User: The target is a baseplate J/gp47 family protein from Symbiopectobacterium, with this sequence: MAGVTSAYVYPLRRGLGTVDVVITSADGLPSTDIISALRTYIDDVRPVTAKNTMVLGTTVKTIDITVWVLLNGISLADATAAIITALTDYIKTLAPGDPFIRSQAEMIISQVSGVVDRNITLPAVNVYPVTDENKIEWMRAGNIEVVAL

The starting design is a minibinder of 73 residues: GISREEILEMLKRYVDLGFKLAERGIPIKPIELEVEGNRVKIRYEVGGESKEEEFPYSREEFNEALERILENL

Computed backbone of the complex, before any changes:
Amino acid sequence: MAGVTSAYVYPLRRGLGTVDVVITSADGLPSTDIISALRTYIDDVRPVTAKNTMVLGTTVKTIDITVWVLLNGISLADATAAIITALTDYIKTLAPGDPFIRSQAEMIISQVSGVVDRNITLPAVNVYPVTDENKIEWMRAGNIEVVAL
Amino acid sequence: GISREEILEMLKRYVDLGFKLAERGIPIKPIELEVEGNRVKIRYEVGGESKEEEFPYSREEFNEALERILENL
């Protein structure tokens, strides 16, 4: 049973007058009891400068990646393992609400020894998280496929 | 580990910190709270440097950590 609870407070995340709070747990969203109690507290104590506050849980957004690589001095199997590790580590650094930036991922792949060139074909563009009143997307690594040129 | 009631109290103090920081009108990177077992970890950035505090939970120690963070930022 996971006992990890994480929270992020984002002062001014959406500009002046905003404070956003994102709450997570290792088992998924925290219980509705905690979210409701926190919203009640905020409604009771809200300063005039924080007129617009969101309390959000998270929902998983899985990122599948396909990358074409040109290799020198490394096997495809070894390159694939290194790239999967590097991309998984990158995705783990993304906080709730952080986008997956394709150019950042390509830079990371380029830093793997033996990779001469690379091109991420999936996703073809940056992936931006969706937010609603209750949830914000939090990126997770999905299937990572590496194809040699 | 840390009870559900204790977690709610931590979150309330954490929200209070967020309100105080927001009143300064200067955007900062989010302050991250992580709870695992009986341990609390808080990560934040001051002057471009990452800072991290980790300790066993107690109400007094948690409140003191938040006061230090407010003073450092």
């Amino acid at each position: 049973m996971a006992g990890v609870t994480s929270a992020y407070v984002y002062p001014l995340r959406r500009g002046l007058g905003t404070v956003d709070v994102v709450i997570t747990s290792a088992d998924g969203l925290p219980s509705t009891d905690i979210i409701s109690a926190l919203r009640t507290y905020i409604d009771d104590v809200r300063p005039v400068t924080a007129k617009n506050t969101m309390v959000l849980g998270t929902t998983v957004k899985t990122i599948d990646i396909t990358v074409w690589v040109l290799l020198n001095g490394i096997s495809l199997a070894d390159a694939t393992a290194a790239i999967i590790t590097a991309l998984t580590d990158y995705i783990k650094t993304l906080a709730p609400g952080d986008p997956f930036i394709r150019s950042q991922a390509e830079m990371i792949i380029s830093q793997v020894s033996g990779v001469v060139d690379r091109n991420i074909t999936l996703p073809a563009v940056n992936v931006y998280p969706v937010t609603d009143e209750n949830k914000i997307e939090w990126m997770r690594a999905g299937n990572i496929e590496v194809v040699a040129l | 580990g840390i009870s559900r009631e204790e977690i709610l109290e931590m979150l309330k103090r954490y929200v209070d910190l967020g309100f105080k920081l927001a009143e300064r009108g200067i955007p900062i990177k989010p302050i991250e709270l992580e709870v695992e077992g009986n341990r609390v970890k808080i990560r934040y950035e001051v002057g471009g440097e990452s800072k991290e505090e980790e300790f066993p939970y107690s109400r007094e120690e948690f409140n003191e950590a938040l006061e230090r963070i407010l003073e450092n930022l």

How does it sit on the target?

Expert: All the structures and binding outcomes here are computed, and none is measured. The binder's first helix lays L8, L11 and V15 against target A37, L38 and I42, while its F19 meets target V19, P47 and A50. Its first strand pairs with a target strand, through backbone hydrogen bonds from binder I31, L33 and V35 to target V9, A7 and T5.

User: In the helix, binder V15 touches target L38 and I42, and F19 touches target V19, P47 and A50. True or false: V15F/F19K would cost the binder some of its binding.

Expert: True, binding is predicted to drop, so the starting design stays. F15 reaches target V19, V21, I42 and T53, but K19 keeps only target P47. Lysine probably covers this nonpolar patch poorly, though the bulk of F15 could also contribute.

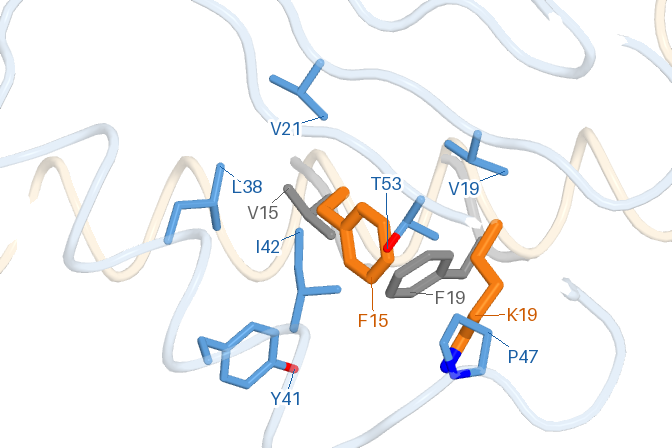
V15F/F19K near target V19, V21, I42, P47 and T53, with old side chains gray, new ones orange and target residues blue. In every panel, a dashed line is a polar contact in that particular model; the text goes by what most predictions agree on, which may be fewer bonds.

User: Binder V15 rests on target L38 and I42, and loop residue G25 grazes target L12 and L16. Could you help me understand the effect of V15Q/G25V on recognition?

Expert: Predicted recognition suffers greatly, and the pair is dropped. The binder cannot be placed reliably, so its new contacts are unknown. A polar glutamine may be costly to bury, and valine may strain a loop that suits glycine.

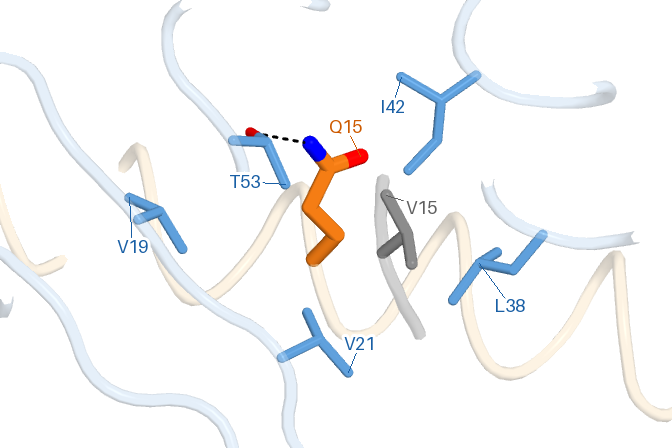
V15Q with target V19, V21, L38, I42 and T53.

User: Earlier in the helix, binder R4 contacts target I34, and L11 contacts target L38. Is R4E/L11Y expected to increase affinity?

Expert: No, a decrease is expected, and neither substitution is kept. E4 still touches target I34, and Y11 spreads over target A7, I23, I34 and L38, while binder E32 loses its hydrogen bond to target Y8. The large ring may shift the fit, but the charge reversal could matter too.

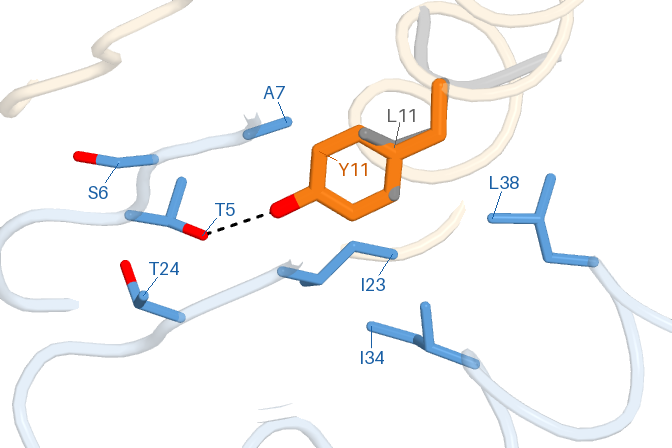
L11Y with target A7, I23, I34 and L38.

User: Binder helix residue I7 has no stable contact, while V15 meets target L38 and I42. Does I7L/V15I make this a weaker binder?

Expert: No, it is predicted to be stronger, and becomes the best design so far. L7 reaches target T5, I15 adds target V21, and binder Y14 gains hydrogen bonds to the target strand's backbone. Modest changes in aliphatic shape seem to fill the interface better, though neither can take the credit alone.

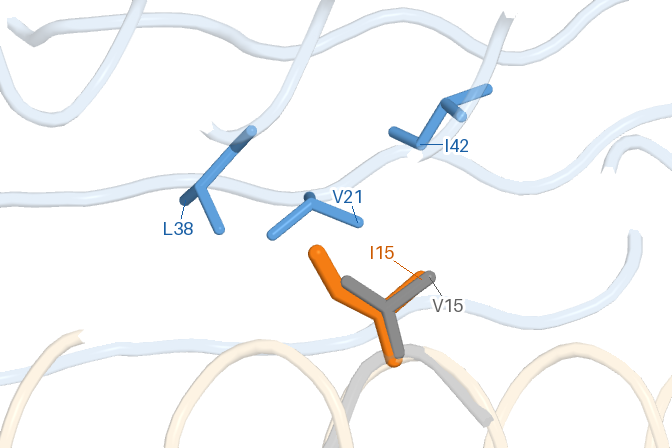
V15I with target V21, L38 and I42.

User: In that design, binder L11 touches target L38, and F19 touches target V19, I42, P47, A50 and T53. True or false: L11I/F19W would cost some binding.

Expert: False; modelled binding improves, and both substitutions are carried forward. I11 contacts target A7 and I23 as well as L38. W19 lies against target G17, T18, V19 and N52 and forms a hydrogen bond with target T53. The indole offers a broader face and an NH donor that phenylalanine lacks, which plausibly helps alongside the wider contact at position 11.

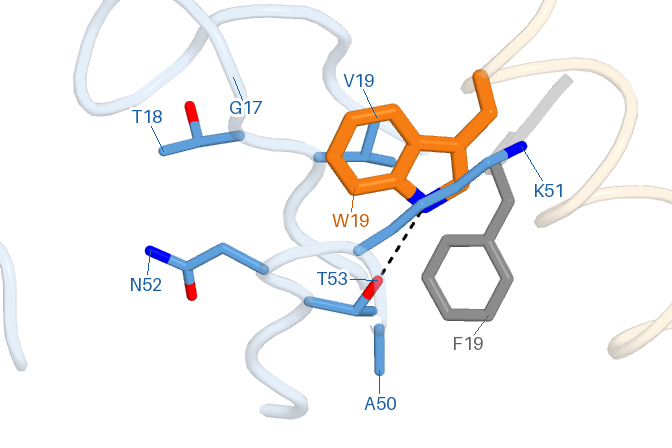
F19W with target G17, T18, V19, N52 and T53.

User: Binder Y14, also in the helix, leans on target V9. What does Y14L do to recognition?

Expert: Recognition is predicted to improve, so Y14L joins the best design so far. L14 still touches target V9, and binder I31 loses its packing there. These contacts do not explain the gain, though a smaller nonpolar side chain may fit more easily beside the target strand.

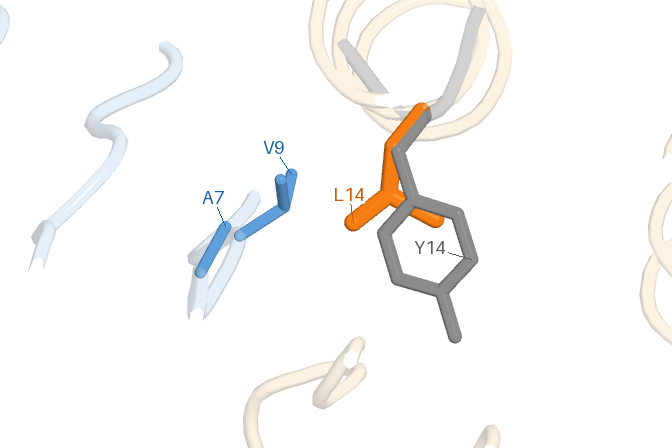
Y14L with target A7 and V9.

User: Binder E5, in the helix, has no lasting contact, and strand residue I31 makes a backbone hydrogen bond with target V9. Should E5R/I31P increase affinity?

Expert: No, little change is expected, and the pair is not kept. R5 also finds no steady partner, while P31 retains the bond and nestles against target V9. Proline has no backbone NH, so it is presumably tolerated because this position bonds through its carbonyl.

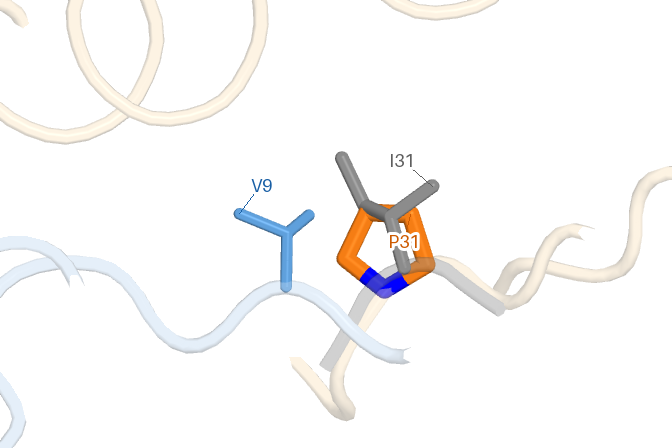
I31P with target V9.

User: Binder G18, in the helix, only brushes target V9, P11 and V19. Does G18F weaken binding?

Expert: Yes, predicted binding is weaker, so glycine stays. F18 presses on all three residues, but binder W19 leaves target G17 and T18 and meets target I42 and R46. The added ring appears to push the neighbouring tryptophan out of place.

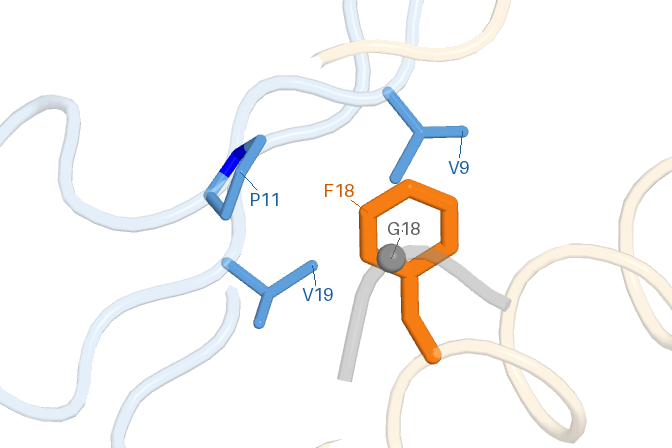
G18F with target V9, P11 and V19.

User: Binder W19 contacts target G17, T18, V19, K51 and N52 and bonds to target T53, while G25 skims target L12. True or false: W19F/G25L would cost some binding.

Expert: True, and the predicted loss is large, so both are discarded. F19 sits against target V19, I42, R46, P47 and A50 without the hydrogen bond, and L25 makes only glancing contact with target L12 and L16. Losing the indole and restricting the loop could both contribute.

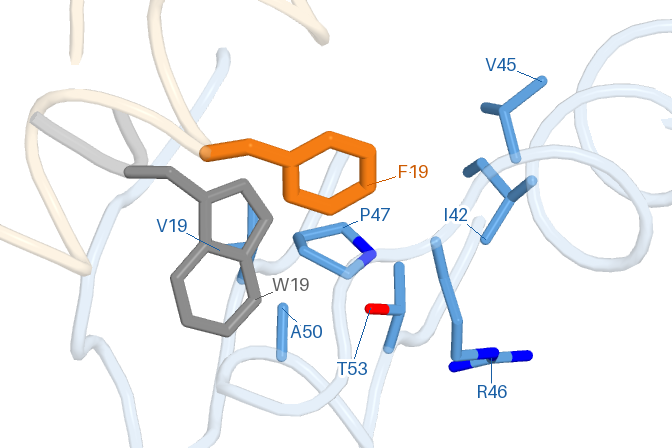
W19F with target V19, I42, R46, P47, A50 and T53.

User: Binder helix residue K12 lies against target Y41, and I31 pairs with the backbone of target V9. I wonder how K12V/I31T affects recognition.

Expert: Predicted recognition looks essentially the same, and the best design so far stands. V12 touches target Y41, V45 and R46, T31 keeps the backbone bond, and binder D16 gains a salt bridge to target R46. Binder L7 and L8 lose target I34, however, so gains and losses may cancel.

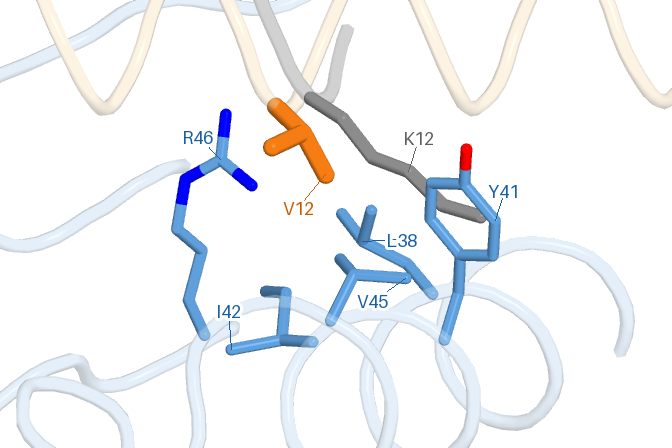
K12V with target Y41, V45 and R46.

User: Binder W19 spans target G17 to V19, K51 and N52, with its bond to target T53. Is W19F alone expected to increase affinity?

Expert: No, a decrease is expected, and tryptophan stays. F19 again shifts toward target I42, R46, P47 and A50 and cannot bond to target T53. This supports a real contribution from the indole. The loss is smaller than with W19F/G25L, suggesting that G25L carries its own cost.

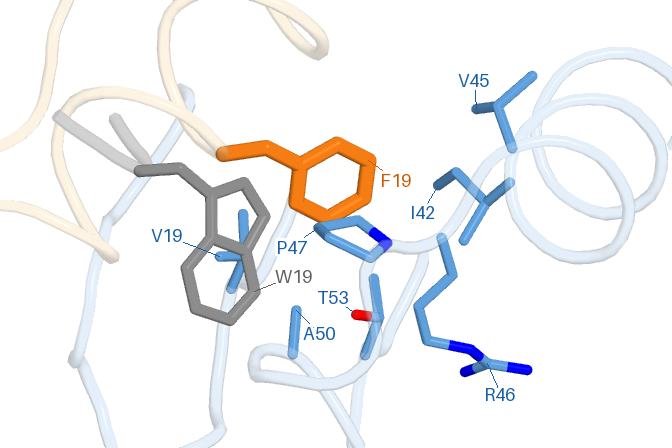
W19F with target V19, I42, R46, P47, A50 and T53.

User: Binder I11 touches target A7, I23 and L38, and strand residue V35 bonds to the backbone of target T5. Does I11L/V35E make a weaker binder?

Expert: Yes, it is modelled as weaker and is set aside. L11 loses target A7, E35 keeps the backbone bond, and binder W19 loses target G17 and T18. Isoleucine's branching may fit better at 11, or glutamate may support the strand less well than valine.

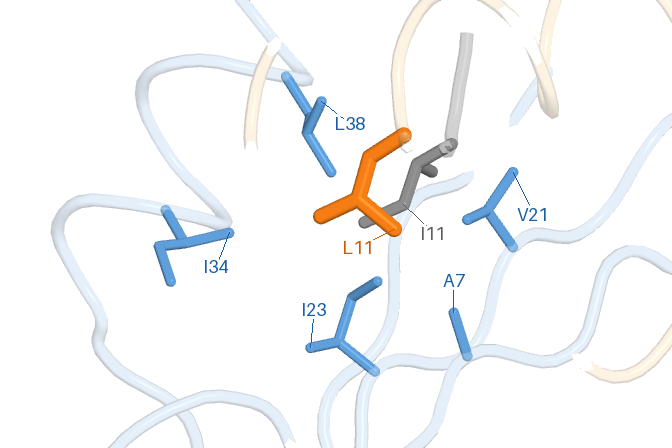
I11L with target A7, I23 and L38.

User: On the strand, binder E32 touches and hydrogen-bonds to target Y8, and E36 touches target V4. True or false: E32K/E36V would cost some binding.

Expert: False; predicted binding is retained at about the same level, and the pair is not adopted. K32 loses the hydrogen bond but still lies along target Y8, and V36 still meets target V4. Neither that bond nor these negative charges appear essential.

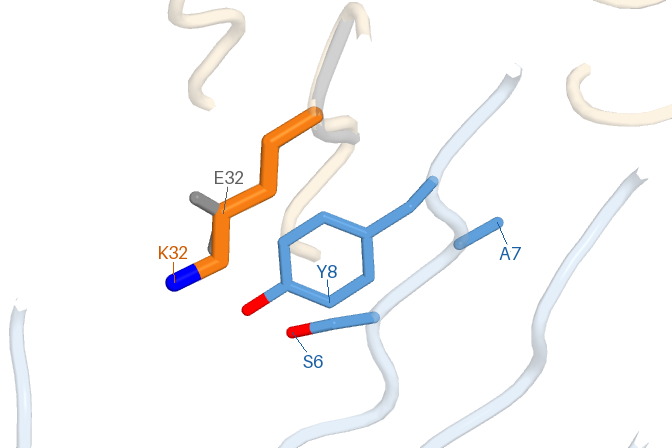
E32K with target S6, A7 and Y8.

User: In the helix, binder I15 contacts target V21, and E23 has no regular partner. Could you explain the effect of I15V/E23P on recognition?

Expert: Recognition suffers in the prediction, so neither is kept. V15 touches target V21 and L38, P23 makes no stable contact, and binder W19 loses target G17 and T18. Proline may distort the end of the helix, and valine may fill its site less fully.

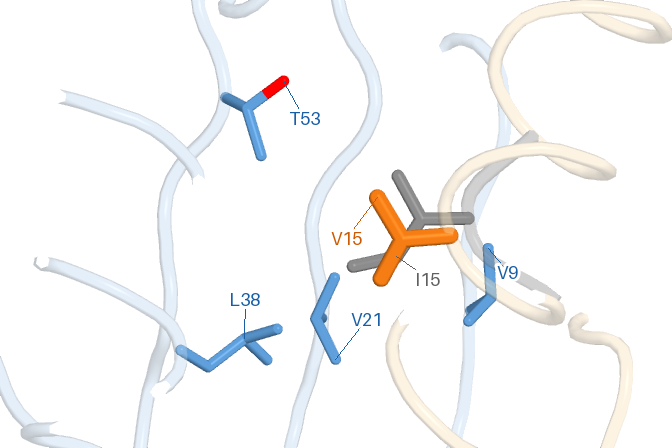
I15V with target V9, V21, L38 and T53.

User: Binder G25 lightly touches target L12, and E32 has its contact and hydrogen bond with target Y8. Is G25S/E32D expected to raise affinity?

Expert: No, it is expected to lower it, and the pair is dropped. S25 only grazes target L12 and L16, and D32 touches target Y8 without the bond. Since E32K/E36V loses that bond at no clear cost, the loop glycine is the likelier cause, although aspartate's shorter reach could matter.

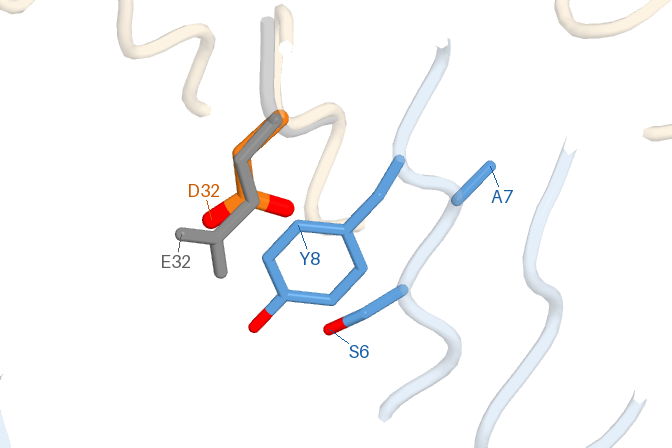
E32D with target S6, A7 and Y8.

User: Binder W19 covers target G17 to V19, K51 and N52 and bonds to target T53, while helix residue L21 touches target P11. Does W19Y/L21V weaken binding?

Expert: Yes, computed binding is weaker, leaving the best design so far unchanged. Y19 keeps the hydrogen bond and target V19 and K51, but loses target G17, T18 and N52. Binder V21 still touches target P11. A hydrogen bond may not replace the indole's breadth, though valine's poorer fit in helices could also count.

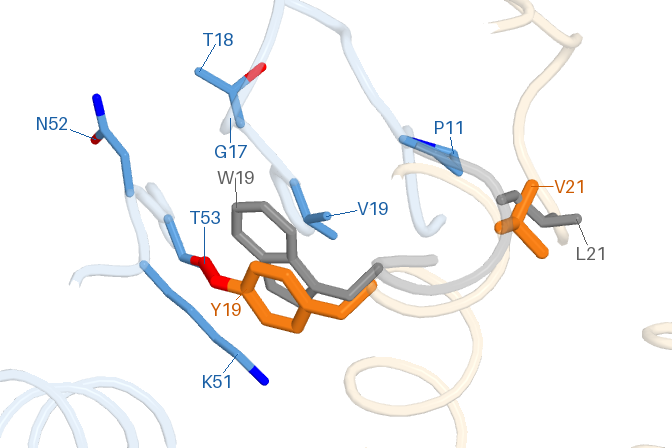
W19Y/L21V with target P11, G17, T18, V19, K51, N52 and T53.

User: Binder A22, late in the helix, sits against target L12. True or false: A22W would cost some binding.

Expert: True, a large loss is predicted, so alanine stays. W22 touches target L12, G17 and V19, while binder W19 loses target K51 and binder L7 loses target I34. The new ring probably crowds the surface that W19 uses and shifts the helix.

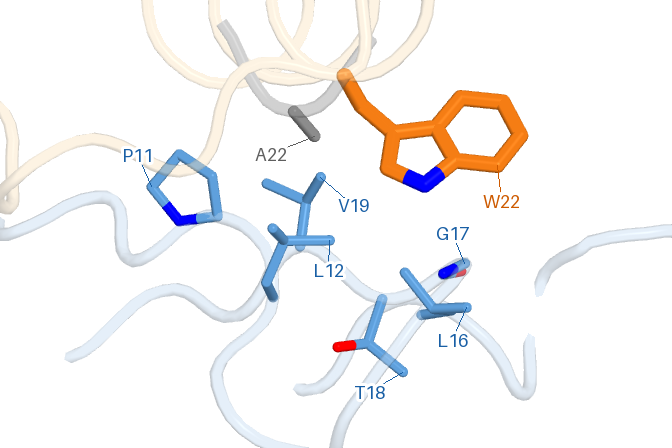
A22W with target L12, G17 and V19.

User: Binder L7 touches target T5 and I34. How does L7M affect recognition?

Expert: Modelled recognition is essentially unchanged, and leucine is retained. M7 keeps target T5 but loses target I34, which suggests that either flexible nonpolar side chain serves here.

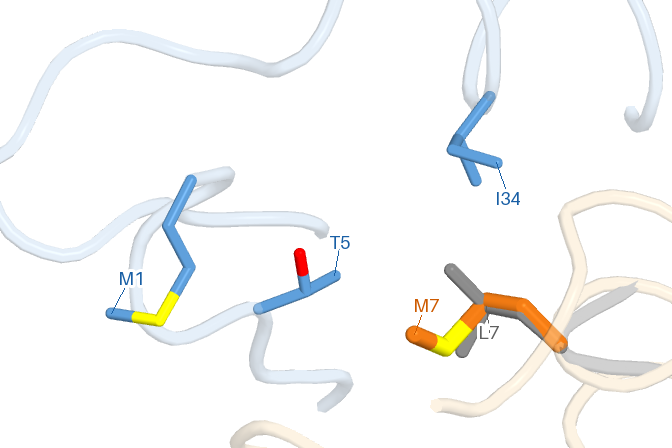
L7M with target M1, T5 and I34.

User: Binder I11 meets target A7, I23 and L38, and A22 meets target L12. Is I11Y/A22L expected to increase affinity?

Expert: No, a decrease is expected, and neither is adopted. Y11 adds target I34 and L22 adds target G17 and V19, but binder L7, L8 and W19 lose target T5, I34 and G17, respectively. As with R4E/L11Y and A22W, extra bulk at these positions seems to disturb the surrounding fit.

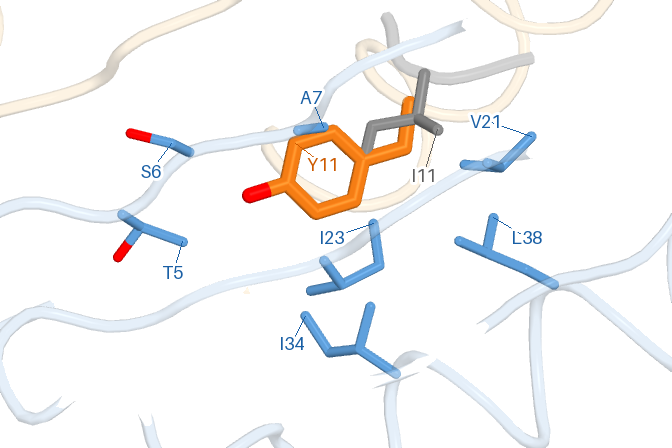
I11Y with target A7, I23, I34 and L38.

User: Which design is best overall?

Expert: The one carrying I7L/L11I/Y14L/V15I/F19W, which is predicted to bind far better than the start and has a confidently modelled interface. Its sequence is: GISREELLEMIKRLIDLGWKLAERGIPIKPIELEVEGNRVKIRYEVGGESKEEEFPYSREEFNEALERILENL

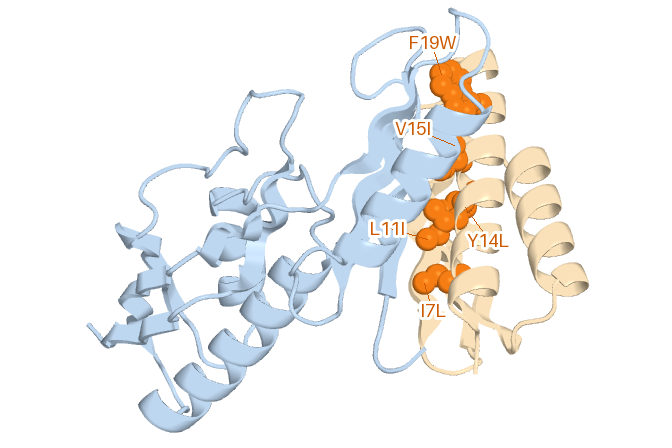
The final complex, with the target pale blue, the binder pale orange and the side chains that differ from the start as orange spheres.

User: What does this target want from a binder?

Expert: The predictions favor a helix with medium-sized aliphatic side chains facing the target's nonpolar surface: leucine or methionine at 7, isoleucine at 11 and 15 against target A7, V21, I23 and L38, and leucine at 14 beside target V9. At binder position 19 they favor tryptophan, which combines broad contact with a hydrogen bond to target T53.

Binder positions 31, 33 and 35 hold the target strand through their backbones, and several side chain changes at 31, 32 and 36 are tolerated. The predictions also favor keeping binder G18 and A22 small and retaining the loop's G25. They disfavor bulk beside W19 and, less certainly because the substitutions come in pairs, aromatic rings at 11 or 15, glutamine at 15, lysine at 19, proline at 23 and glutamate at 35.